Researcher: The target is the polyhydroxyalkanoic acid system protein (PHA_gran_rgn) from Rosistilla, possibly just one domain of it, and the binder is an antibody Fv.

Target: MPKVNSQVTNTLGKEKAKEKLDYMAERMERDYGDKVKNMQRVWEEDTLTISFEAMGFKIKSLLSVSEDVVDVESQLPLAAMPFKGMVQTRMVDTLQKMLS

Starting design: VH: QVQLVQSGAEVKKPGSSVKVSCKASGGTISDLIISWVRQAPGQGLEWMGWIDHKYGKINYAQKFQGRVIITADESSNTAYMELNSLKSEDTAVYYCAKIRKVTYYNPRPRDILYIDIWGQGTMVTVSS VL: DIVLTQTPLSLPVSLGDQASISCRSSQSLLQSNNKDNLHWYLQKPGQSPKLLIYKVSDRASGVPDRFSGSGSGTDFTLKISRVEAEDLGVYFCSQDDPSGRITFGAGTKLELK

Predicted starting complex, target first:
């Protein structure tokens, strides 16, 4: 499955960034949970995984939190690759606002 | 890249205590969940308990409740397991191990715990 | 405590054979989140155990795809499609319950005929 990687600067430190990402993920679940299928929020150590199915596509993003950065790996199906740039830009913009 | 290195083999008399150490490298002990598992000669694996030092949480197997003390020391980056009132049936290899925790939210947080890294083991022999 | 019963306790094989190991739990491991907390470890002679499969079917890093795990609820299976010499040893299933307590099966020794 194609992967799109981004990195966002973290000025809040690891623990505060994790709190904010968890809040973001909870809000996404509340706002979009009924509009997509199988929405999941999973924490494994310092990595948050958000996954769901929309219009038959499985979408998965891994956010790995460090003291200075958050690394984002988004797994998009081939059919969604034309939207790669828009998804990446929106995600990076959202994270930049949150982590500053 | 976390590694766990345990203290050396010990020979103990019945009624005494043993304290096995487990030094972590490649990670900070307060960020790890450290479990203790023993294996008597020719036998299977027996879980004794774990410690999650960051959150001050300790979980003991019922069989060992009251006899085992699991601790961690941040300054030496080392976890410890102390087993009291030793008997010959306590003769075993004692492993420390790192637990990996995965938390799913559905509908409430649900943890999945499994061991991803094992120490080399410490042989404890209890004989008179 | 949840009891895990492994069968067989000893499994003699020839190299290249397919092998199948069963783990049965005393109560359902299926949680409200539709996940089963069942894991497999391999202990080779003279070594510490090592993680083989976690969450029923997920292979640990470096574990070849000839190993597969399946099952749900109370019945779980580990399969080896073509046994190699380095696969010999004792296989343990394990579970973690909602309170975080862990139990192991008694083990299945995979050995040459």
């Amino acid at each position: 499955m194609p992967k799109v990687n981004s990195q966002v600067t973290n000025t809040l430190g690891k623990e505060k960034a994790k709190e904010k990402l968890d809040y973001m993920a909870e809000r996404m679940e509340r706002d979009y949970g009924d509009k997509v299928k199988n929405m999941q929020r999973v924490w494994e150590e310092d990595t948050l995984t958000i996954s769901f199915e929309a219009m038959g596509f499985k979408i998965k993003s891994l956010l790995s939190v460090s003291e200075d950065v958050v690394d984002v790996e988004s797994q998009l199906p081939l059919a969604a690759m034309p939207f790669k740039g828009m998804v990446q830009t929106r995600m990076v913009d959202t994270l930049q606002k949150m982590l500053s | 890249q976390v590694q766990l290195v345990q203290s050396g083999a010990e020979v103990k008399k019945p009624g005494s205590s043993v304290k096995v150490s487990c030094k972590a490298s490649g990670g900070t002990i307060s960020d790890l969940i450290i479990s203790w598992v023993r294996q008597a000669p020719g036998q299977g694996l027996e879980w004794m308990g774990w410690i999650d030092h960051k959150y001050g949480k300790i979980n003991y197997a019922q069989k060992f409740q009251g006899r085992v003390i699991i601790t961690a020391d941040e300054s030496s980056n080392t976890a410890y397991m102390e087993l009291n009132s030793l008997k010959s049936e306590d003769t075993a290899v004692y492993y420390c191990a790192k637990i990996r925790k995965v938390t799913y939210y559905n509908p409430r947080p649900r943890d999945i715990l499994y061991i991803d890294i094992w120490g080399q083991g410490t042989m404890v022999t209890v004989s008179s | 405590d949840i009891v895990l019963t492994q069968t067989p306790l000893s499994l003699p094989v020839s190299l290249g054979d397919q092998a199948s190991i069963s783990c049965r739990s005393s109560q359902s491991l299926l949680q409200s989140n539709n996940k089963d907390n069942l894991h497999w470890y391999l202990q080779k002679p003279g070594q510490s155990p090592k993680l083989l499969i976690y969450k029923v079917s997920d292979r640990a890093s470096g574990v070849p795809d000839r190993f597969s795990g399946s099952g749900s609820g109370t019945d779980f299976t580990l399969k080896i499609s073509r046994v190699e010499a380095e696969d010999l040893g004792v296989y343990f299933c394990s579970q973690d319950d909602p309170s975080g307590r862990i139990t192991f099966g008694a083990g299945t020794k995979l050995e040459l005929k």

How does it sit?

Modeller: Every structure and binding effect here is computed, not observed. Numbering runs sequentially along each chain, without an antibody scheme.

The heavy-chain CDR-H3 loop lies along a target strand. Heavy-chain Thr103 and Tyr105 make backbone hydrogen bonds with target Trp43 and Arg41, and Tyr105 rests against both residues. Heavy-chain Tyr104 covers target Val42. Target Glu44 meets heavy-chain Arg100, Val102 and Tyr114, while target Glu45 forms salt bridges with heavy-chain Lys98 and Arg100. From CDR-H2, heavy-chain Lys54 reaches Glu15 on a target helix.

Researcher: Do heavy-chain Asp31→Leu, Tyr105→Glu and Tyr114→Asn strengthen the hold on the target?

Modeller: No, predicted binding gets weaker. Asp31 only grazes target Lys14, but the tyrosines supply packing against target Arg41 and Trp43 and a hydrogen bond to Glu44. Losing those rings may be the cost, though the variant has no reliable pose to inspect.

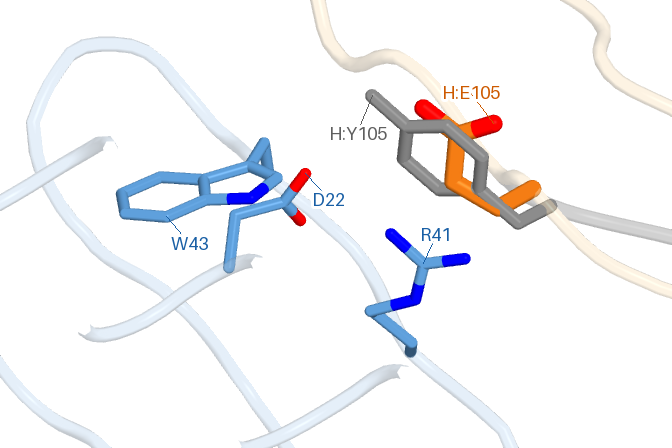
Heavy-chain Tyr105→Glu overlaid on the parent pose near target Asp22, Arg41 and Trp43, with the old side chain gray, the new one orange and target residues blue. Each close-up shows one of several predicted models, with close polar atoms joined by dashes; the text follows the consensus of the predictions, so the two can differ.

Researcher: What is your verdict on heavy-chain Lys98→Ser and Thr103→Ser with light-chain Lys35→Thr?

Modeller: Unfavourable; predicted binding goes down, and the pose is uncertain. Serine cannot replace Lys98's salt bridge to target Glu45, and it offers less bulk than Thr103 beside Trp43. Light-chain Lys35 merely brushes target Gln40. The three effects cannot be separated.

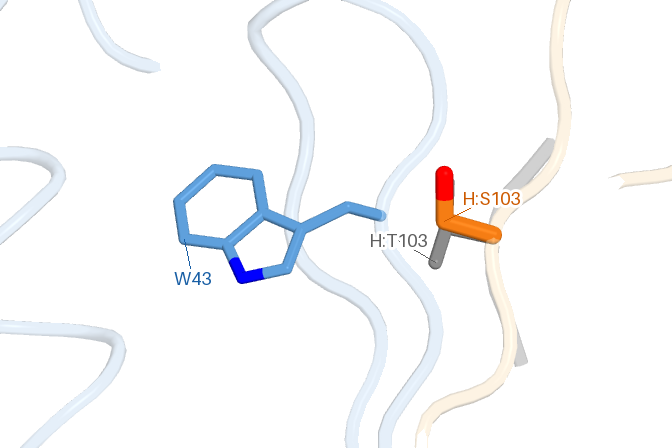
Heavy-chain Thr103→Ser overlaid on the parent pose beside target Trp43.

Researcher: Would heavy-chain Asp31→Leu, Lys101→His and Thr103→Ala be an upgrade?

Modeller: No, a predicted downgrade, with no dependable placement. Asp31 and Lys101 have only glancing contacts. Alanine can still make Thr103's backbone bond to target Trp43, but losing the branched side chain may loosen the loop's extended shape.

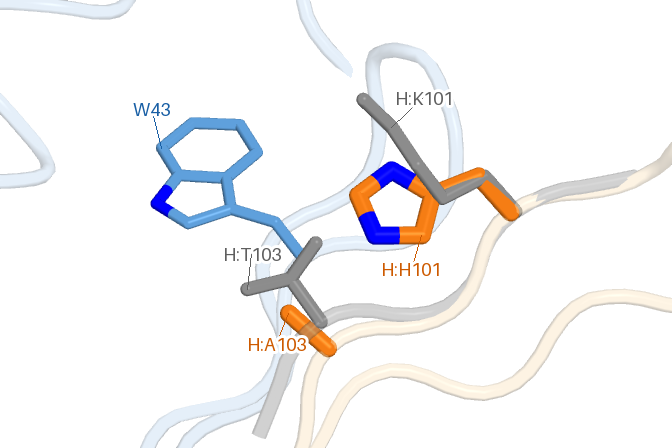
Heavy-chain Thr103→Ala and Lys101→His overlaid on the parent pose near target Trp43.

Researcher: How does heavy-chain Lys54→Ser with light-chain Lys35→Gly compare with the parent sequence?

Modeller: Behind it in predicted binding, without a settled pose. Removing Lys54 relieves a like-charge approach to target Lys18 but sacrifices the salt bridge to Glu15. That may be a poor trade, although glycine could also unsettle the light-chain loop.

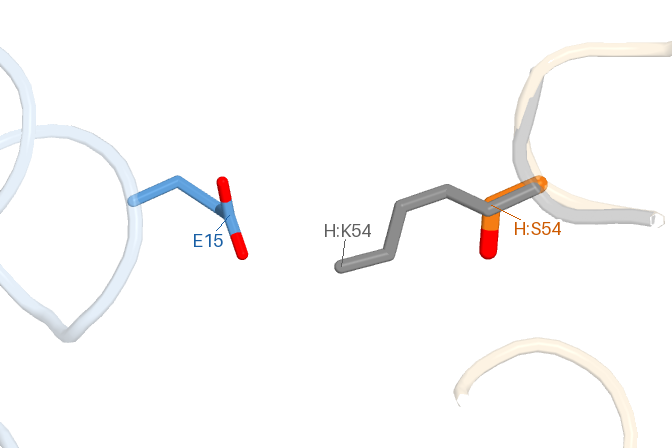
Heavy-chain Lys54→Ser overlaid on the parent pose beside target Glu15.

Researcher: Does binding survive heavy-chain Tyr104→Leu intact?

Modeller: No, it is predicted to weaken, and the pose becomes unclear. Tyr104 covers target Val42. Leucine is hydrophobic too, so this lone mutation suggests that the broad, flat ring matters.

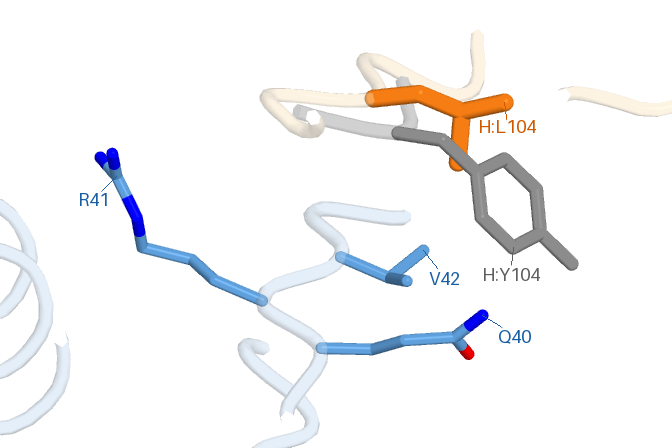
Heavy-chain Tyr104→Leu near target Gln40, Arg41 and Val42.

Researcher: Do heavy-chain Lys54→Glu, Arg100→Asp and Val102→Gly tighten the grip?

Modeller: No, the modelled grip weakens, and no trustworthy pose emerges. Two positive residues that pair with target Glu15, Glu44 and Glu45 turn negative, which probably replaces attraction with repulsion. Glycine also gives up Val102's packing against Glu44.

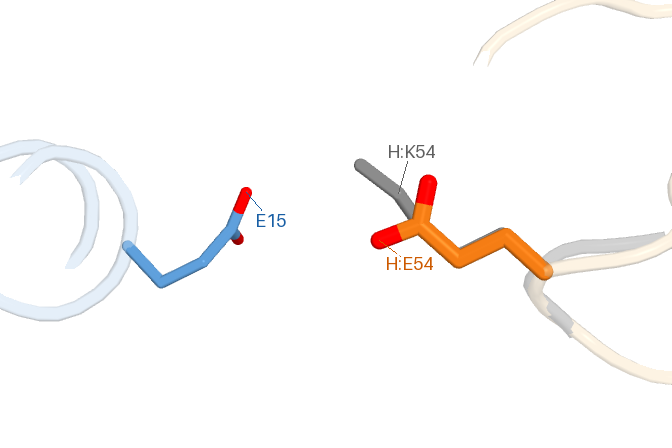
Heavy-chain Lys54→Glu overlaid on the parent pose beside target Glu15.

Researcher: How would you judge heavy-chain Thr103→Ile?

Modeller: Very favourable; predicted binding rises sharply, and this becomes the parent sequence. The backbone bond to target Trp43 stays, and isoleucine now packs against that tryptophan too. Like threonine, it branches at the beta carbon, which suits a strand, but it offers more nonpolar surface to the ring.

The neighbours also gain contacts. Heavy-chain Arg100 packs against target Glu45, while heavy-chain Asn106 meets Gln40 and hydrogen-bonds to the Arg41 backbone, suggesting a better-seated loop.

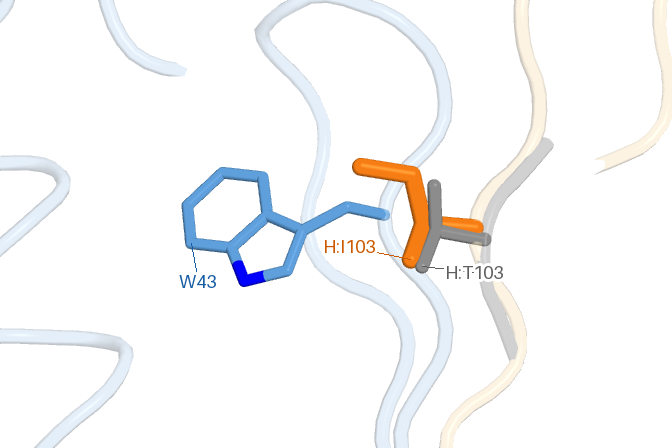
Heavy-chain Thr103→Ile beside target Trp43.

Researcher: Suppose we swap in heavy-chain Ile103→Leu. Is that an upgrade?

Modeller: No, a steep predicted downgrade, with no reliable pose. Leucine has the same atoms but branches one carbon farther out. The fit against target Trp43, or the backbone shape that pairs with it, apparently depends on that geometry.

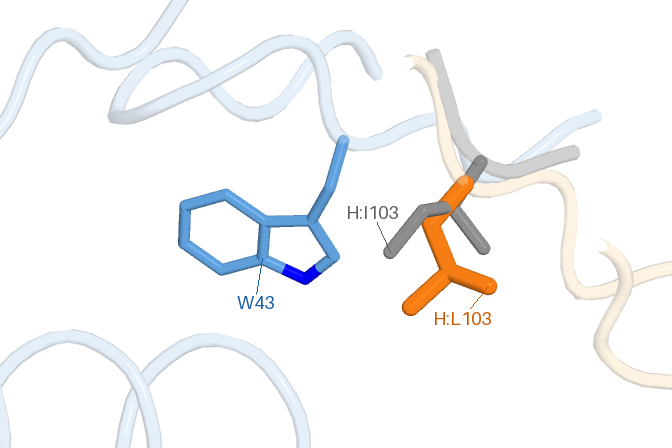
Heavy-chain Ile103→Leu beside target Trp43.

Researcher: How do heavy-chain Val102→Arg and Tyr105→Arg stack up?

Modeller: Far behind the parent sequence in predicted binding. Compact Val102 against target Glu44 and aromatic Tyr105 against Arg41 and Trp43 both become long, charged residues. Arginine might seem a natural partner for Glu44, but no convincing pose forms, and neither mutation can be singled out.

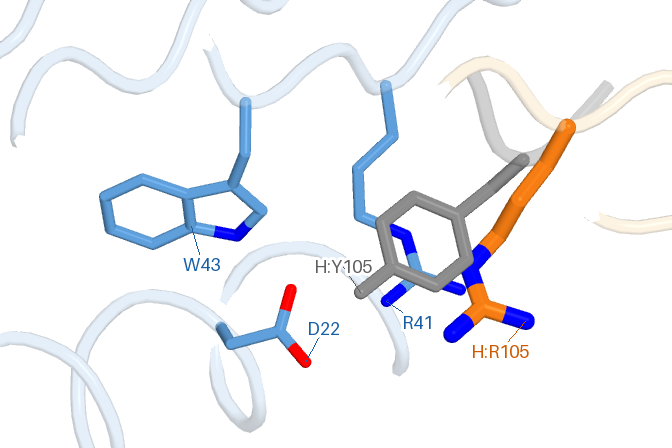
Heavy-chain Tyr105→Arg overlaid on the parent pose near target Asp22, Arg41 and Trp43.

Researcher: Does binding survive heavy-chain Lys98→Arg and Tyr105→Trp?

Modeller: No, it is predicted to weaken greatly, leaving the placement uncertain. Both keep their chemical class: positive beside target Glu45, aromatic beside Arg41 and Trp43. Both are also bulkier, so either might crowd its site.

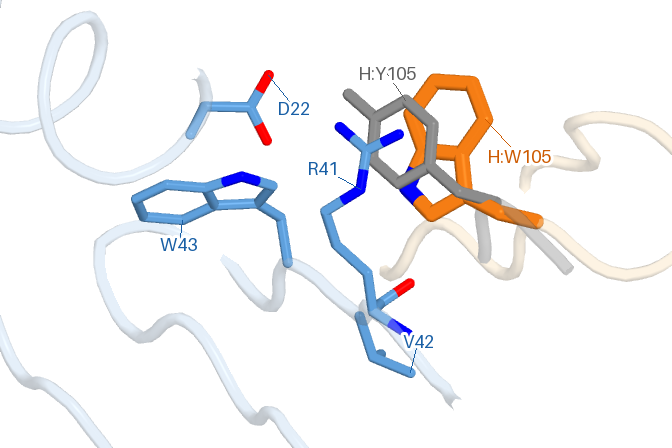
Heavy-chain Tyr105→Trp overlaid on the parent pose near target Asp22, Arg41, Val42 and Trp43.

Researcher: Do heavy-chain Tyr55→Arg, Arg100→Leu and Tyr105→Arg strengthen binding?

Modeller: No, predicted binding gets much weaker, with no dependable pose. Tyr55 only skims target Glu15, and Tyr105 again loses its ring. Leucine cannot keep Arg100's salt bridges to target Glu44 and Glu45, a plausible but unisolated cause.

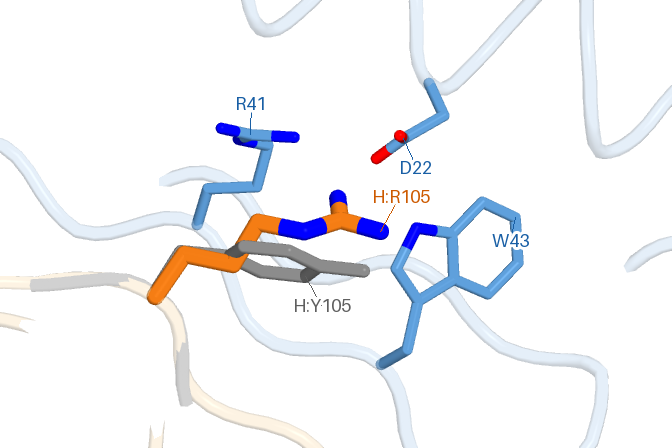
Heavy-chain Tyr105→Arg overlaid on the parent pose beside target Asp22, Arg41 and Trp43.

Researcher: What is your verdict on heavy-chain Val102→Ile and Tyr105→Arg with light-chain Asp97→Ser?

Modeller: Favourable; predicted binding goes up, and all three enter the parent sequence. Heavy-chain Arg105 keeps the backbone bond and the packing against target Arg41 and Trp43. It adds a salt bridge to Asp22, which may offset sitting near positive Arg41. Heavy-chain Ile102 still rests on target Glu44, though Arg100 stops packing there. Heavy-chain Asn106 gains contact with target Glu29 and a bond to the Met39 backbone. Light-chain position 97 has no steady contact before or after.

Arg105 also appears in two losing variants, so its companions seem to matter, and it cannot take sole credit here.

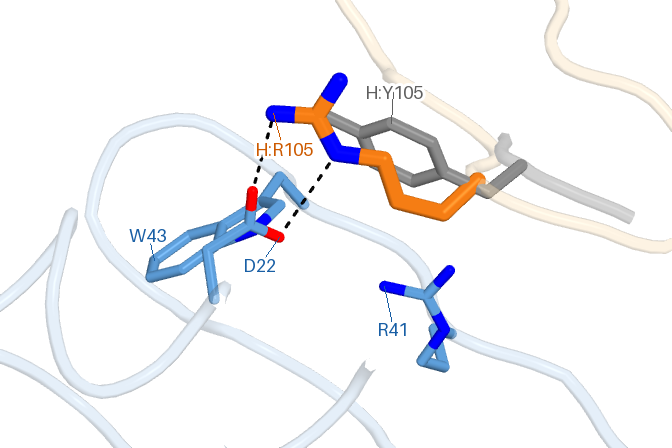
Heavy-chain Tyr105→Arg among target Asp22, Arg41 and Trp43.

Researcher: Would heavy-chain Ile102→Thr and Ile103→Val be an upgrade?

Modeller: No, a large predicted downgrade. Thr102 keeps the packing against target Glu44 and adds a hydrogen bond, and light-chain Lys55 gains a salt bridge to that same glutamate. Val103 keeps its backbone bond but no longer packs against target Trp43. The new polar contacts apparently fail to repay the lost nonpolar surface, though both mutations may contribute.

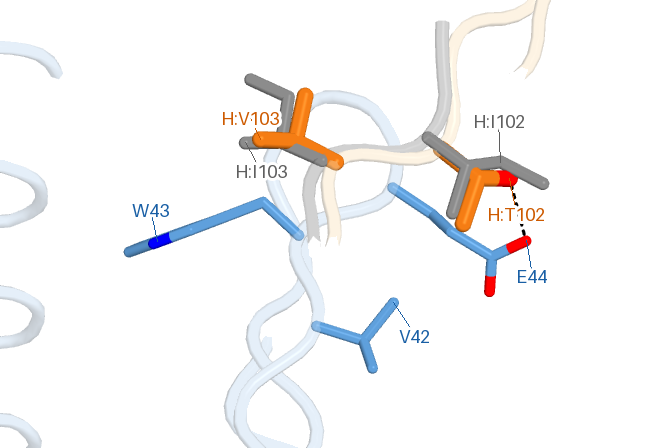
Heavy-chain Ile103→Val and Ile102→Thr near target Val42, Trp43 and Glu44.

Researcher: How does heavy-chain Tyr104→Pro compare with the parent sequence?

Modeller: Far behind in predicted binding, with the pose unresolved. As with leucine, the aromatic cover over target Val42 goes. Proline also constrains the backbone between two residues that pair with the target strand, probably distorting that stretch.

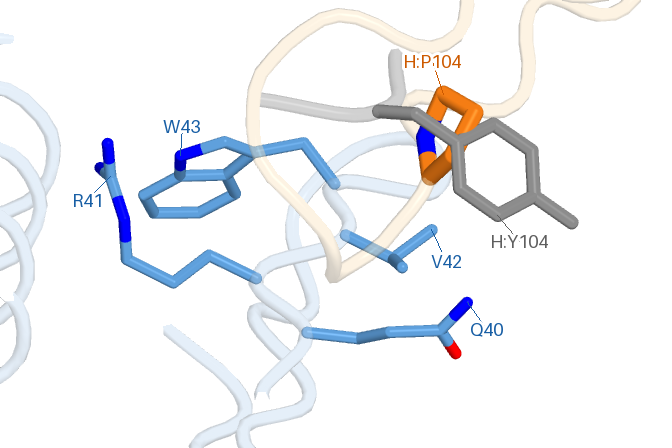
Heavy-chain Tyr104→Pro overlaid on the parent pose near target Gln40, Arg41, Val42 and Trp43.

Researcher: Does binding survive heavy-chain Asn106→Arg intact?

Modeller: No, it is predicted to weaken. Asn106 hydrogen-bonds to target Glu29 and the backbones of Met39 and Arg41. Arginine makes a salt bridge to Glu29, packs more widely and still has a backbone bond to Arg41. However, it loses the Met39 bond and brings another positive charge near Arg41. The small amide seems the better fit.

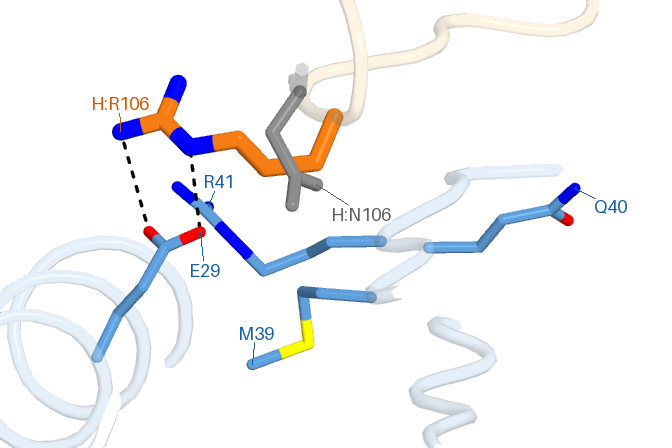
Heavy-chain Asn106→Arg among target Glu29, Met39, Gln40 and Arg41.

Researcher: Do heavy-chain Asp116→Ser and light-chain Asp96→Thr strengthen the hold?

Modeller: Yes, predicted binding strengthens, and both are kept. Neither position touches the target steadily before or after, so contacts do not explain the gain. Shedding two negative charges might ease the approach to an acidic site, or alter how the loops are supported.

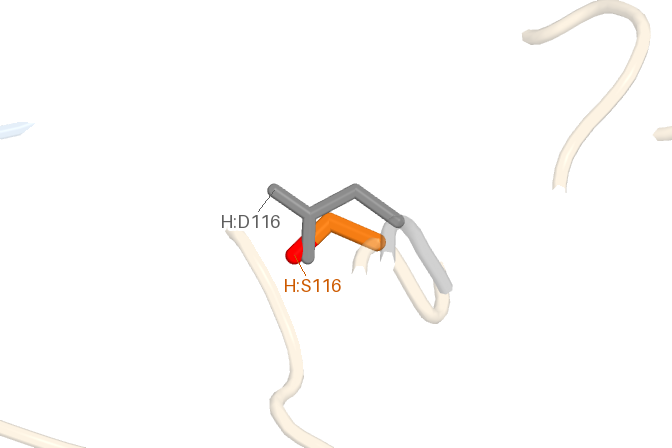
Heavy-chain Asp116→Ser, with no target residue close enough to be drawn.

Researcher: Which design comes out best overall?

Modeller: The one from that step, with a confidently modelled interface and far better predicted binding than the start. It carries heavy-chain Val102→Ile, Thr103→Ile, Tyr105→Arg and Asp116→Ser, plus light-chain Asp96→Thr and Asp97→Ser.

Final design: VH: QVQLVQSGAEVKKPGSSVKVSCKASGGTISDLIISWVRQAPGQGLEWMGWIDHKYGKINYAQKFQGRVIITADESSNTAYMELNSLKSEDTAVYYCAKIRKIIYRNPRPRDILYISIWGQGTMVTVSS VL: DIVLTQTPLSLPVSLGDQASISCRSSQSLLQSNNKDNLHWYLQKPGQSPKLLIYKVSDRASGVPDRFSGSGSGTDFTLKISRVEAEDLGVYFCSQTSPSGRITFGAGTKLELK

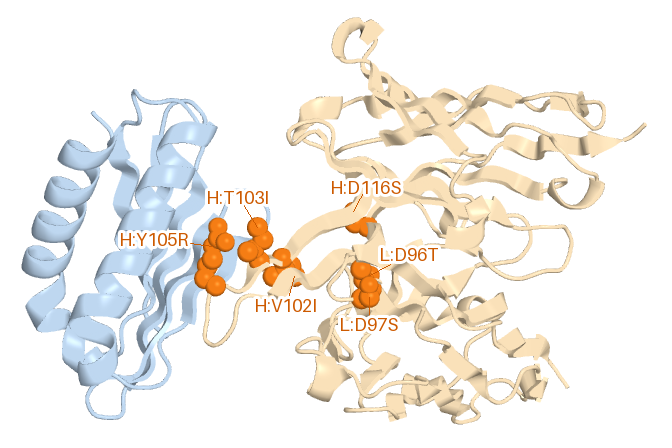
The final complex, with the target pale blue, the binder pale orange and side chains that differ from the start as orange spheres.

Researcher: What does this target want from a binder?

Modeller: The predictions favour a loop that pairs with the target backbone at Arg41 and Trp43. The clearest side-chain preferences are heavy-chain Ile103 against Trp43, Tyr104 over Val42, and a small amide, Asn106, bonding to Glu29 and the nearby backbone. Heavy-chain Ile102 against Glu44 and Arg105 reaching Asp22 are supported as part of a combination.

The favoured designs also keep positive heavy-chain Lys54, Lys98 and Arg100 facing target Glu15 and Glu45, and shed some aspartates outside the interface. The predictions argue against leucine or smaller residues at heavy-chain 103, leucine or proline at 104, arginine at 106, and acids opposite the target's glutamates. An extra salt bridge is not expected to help if it costs a close fit along the strand.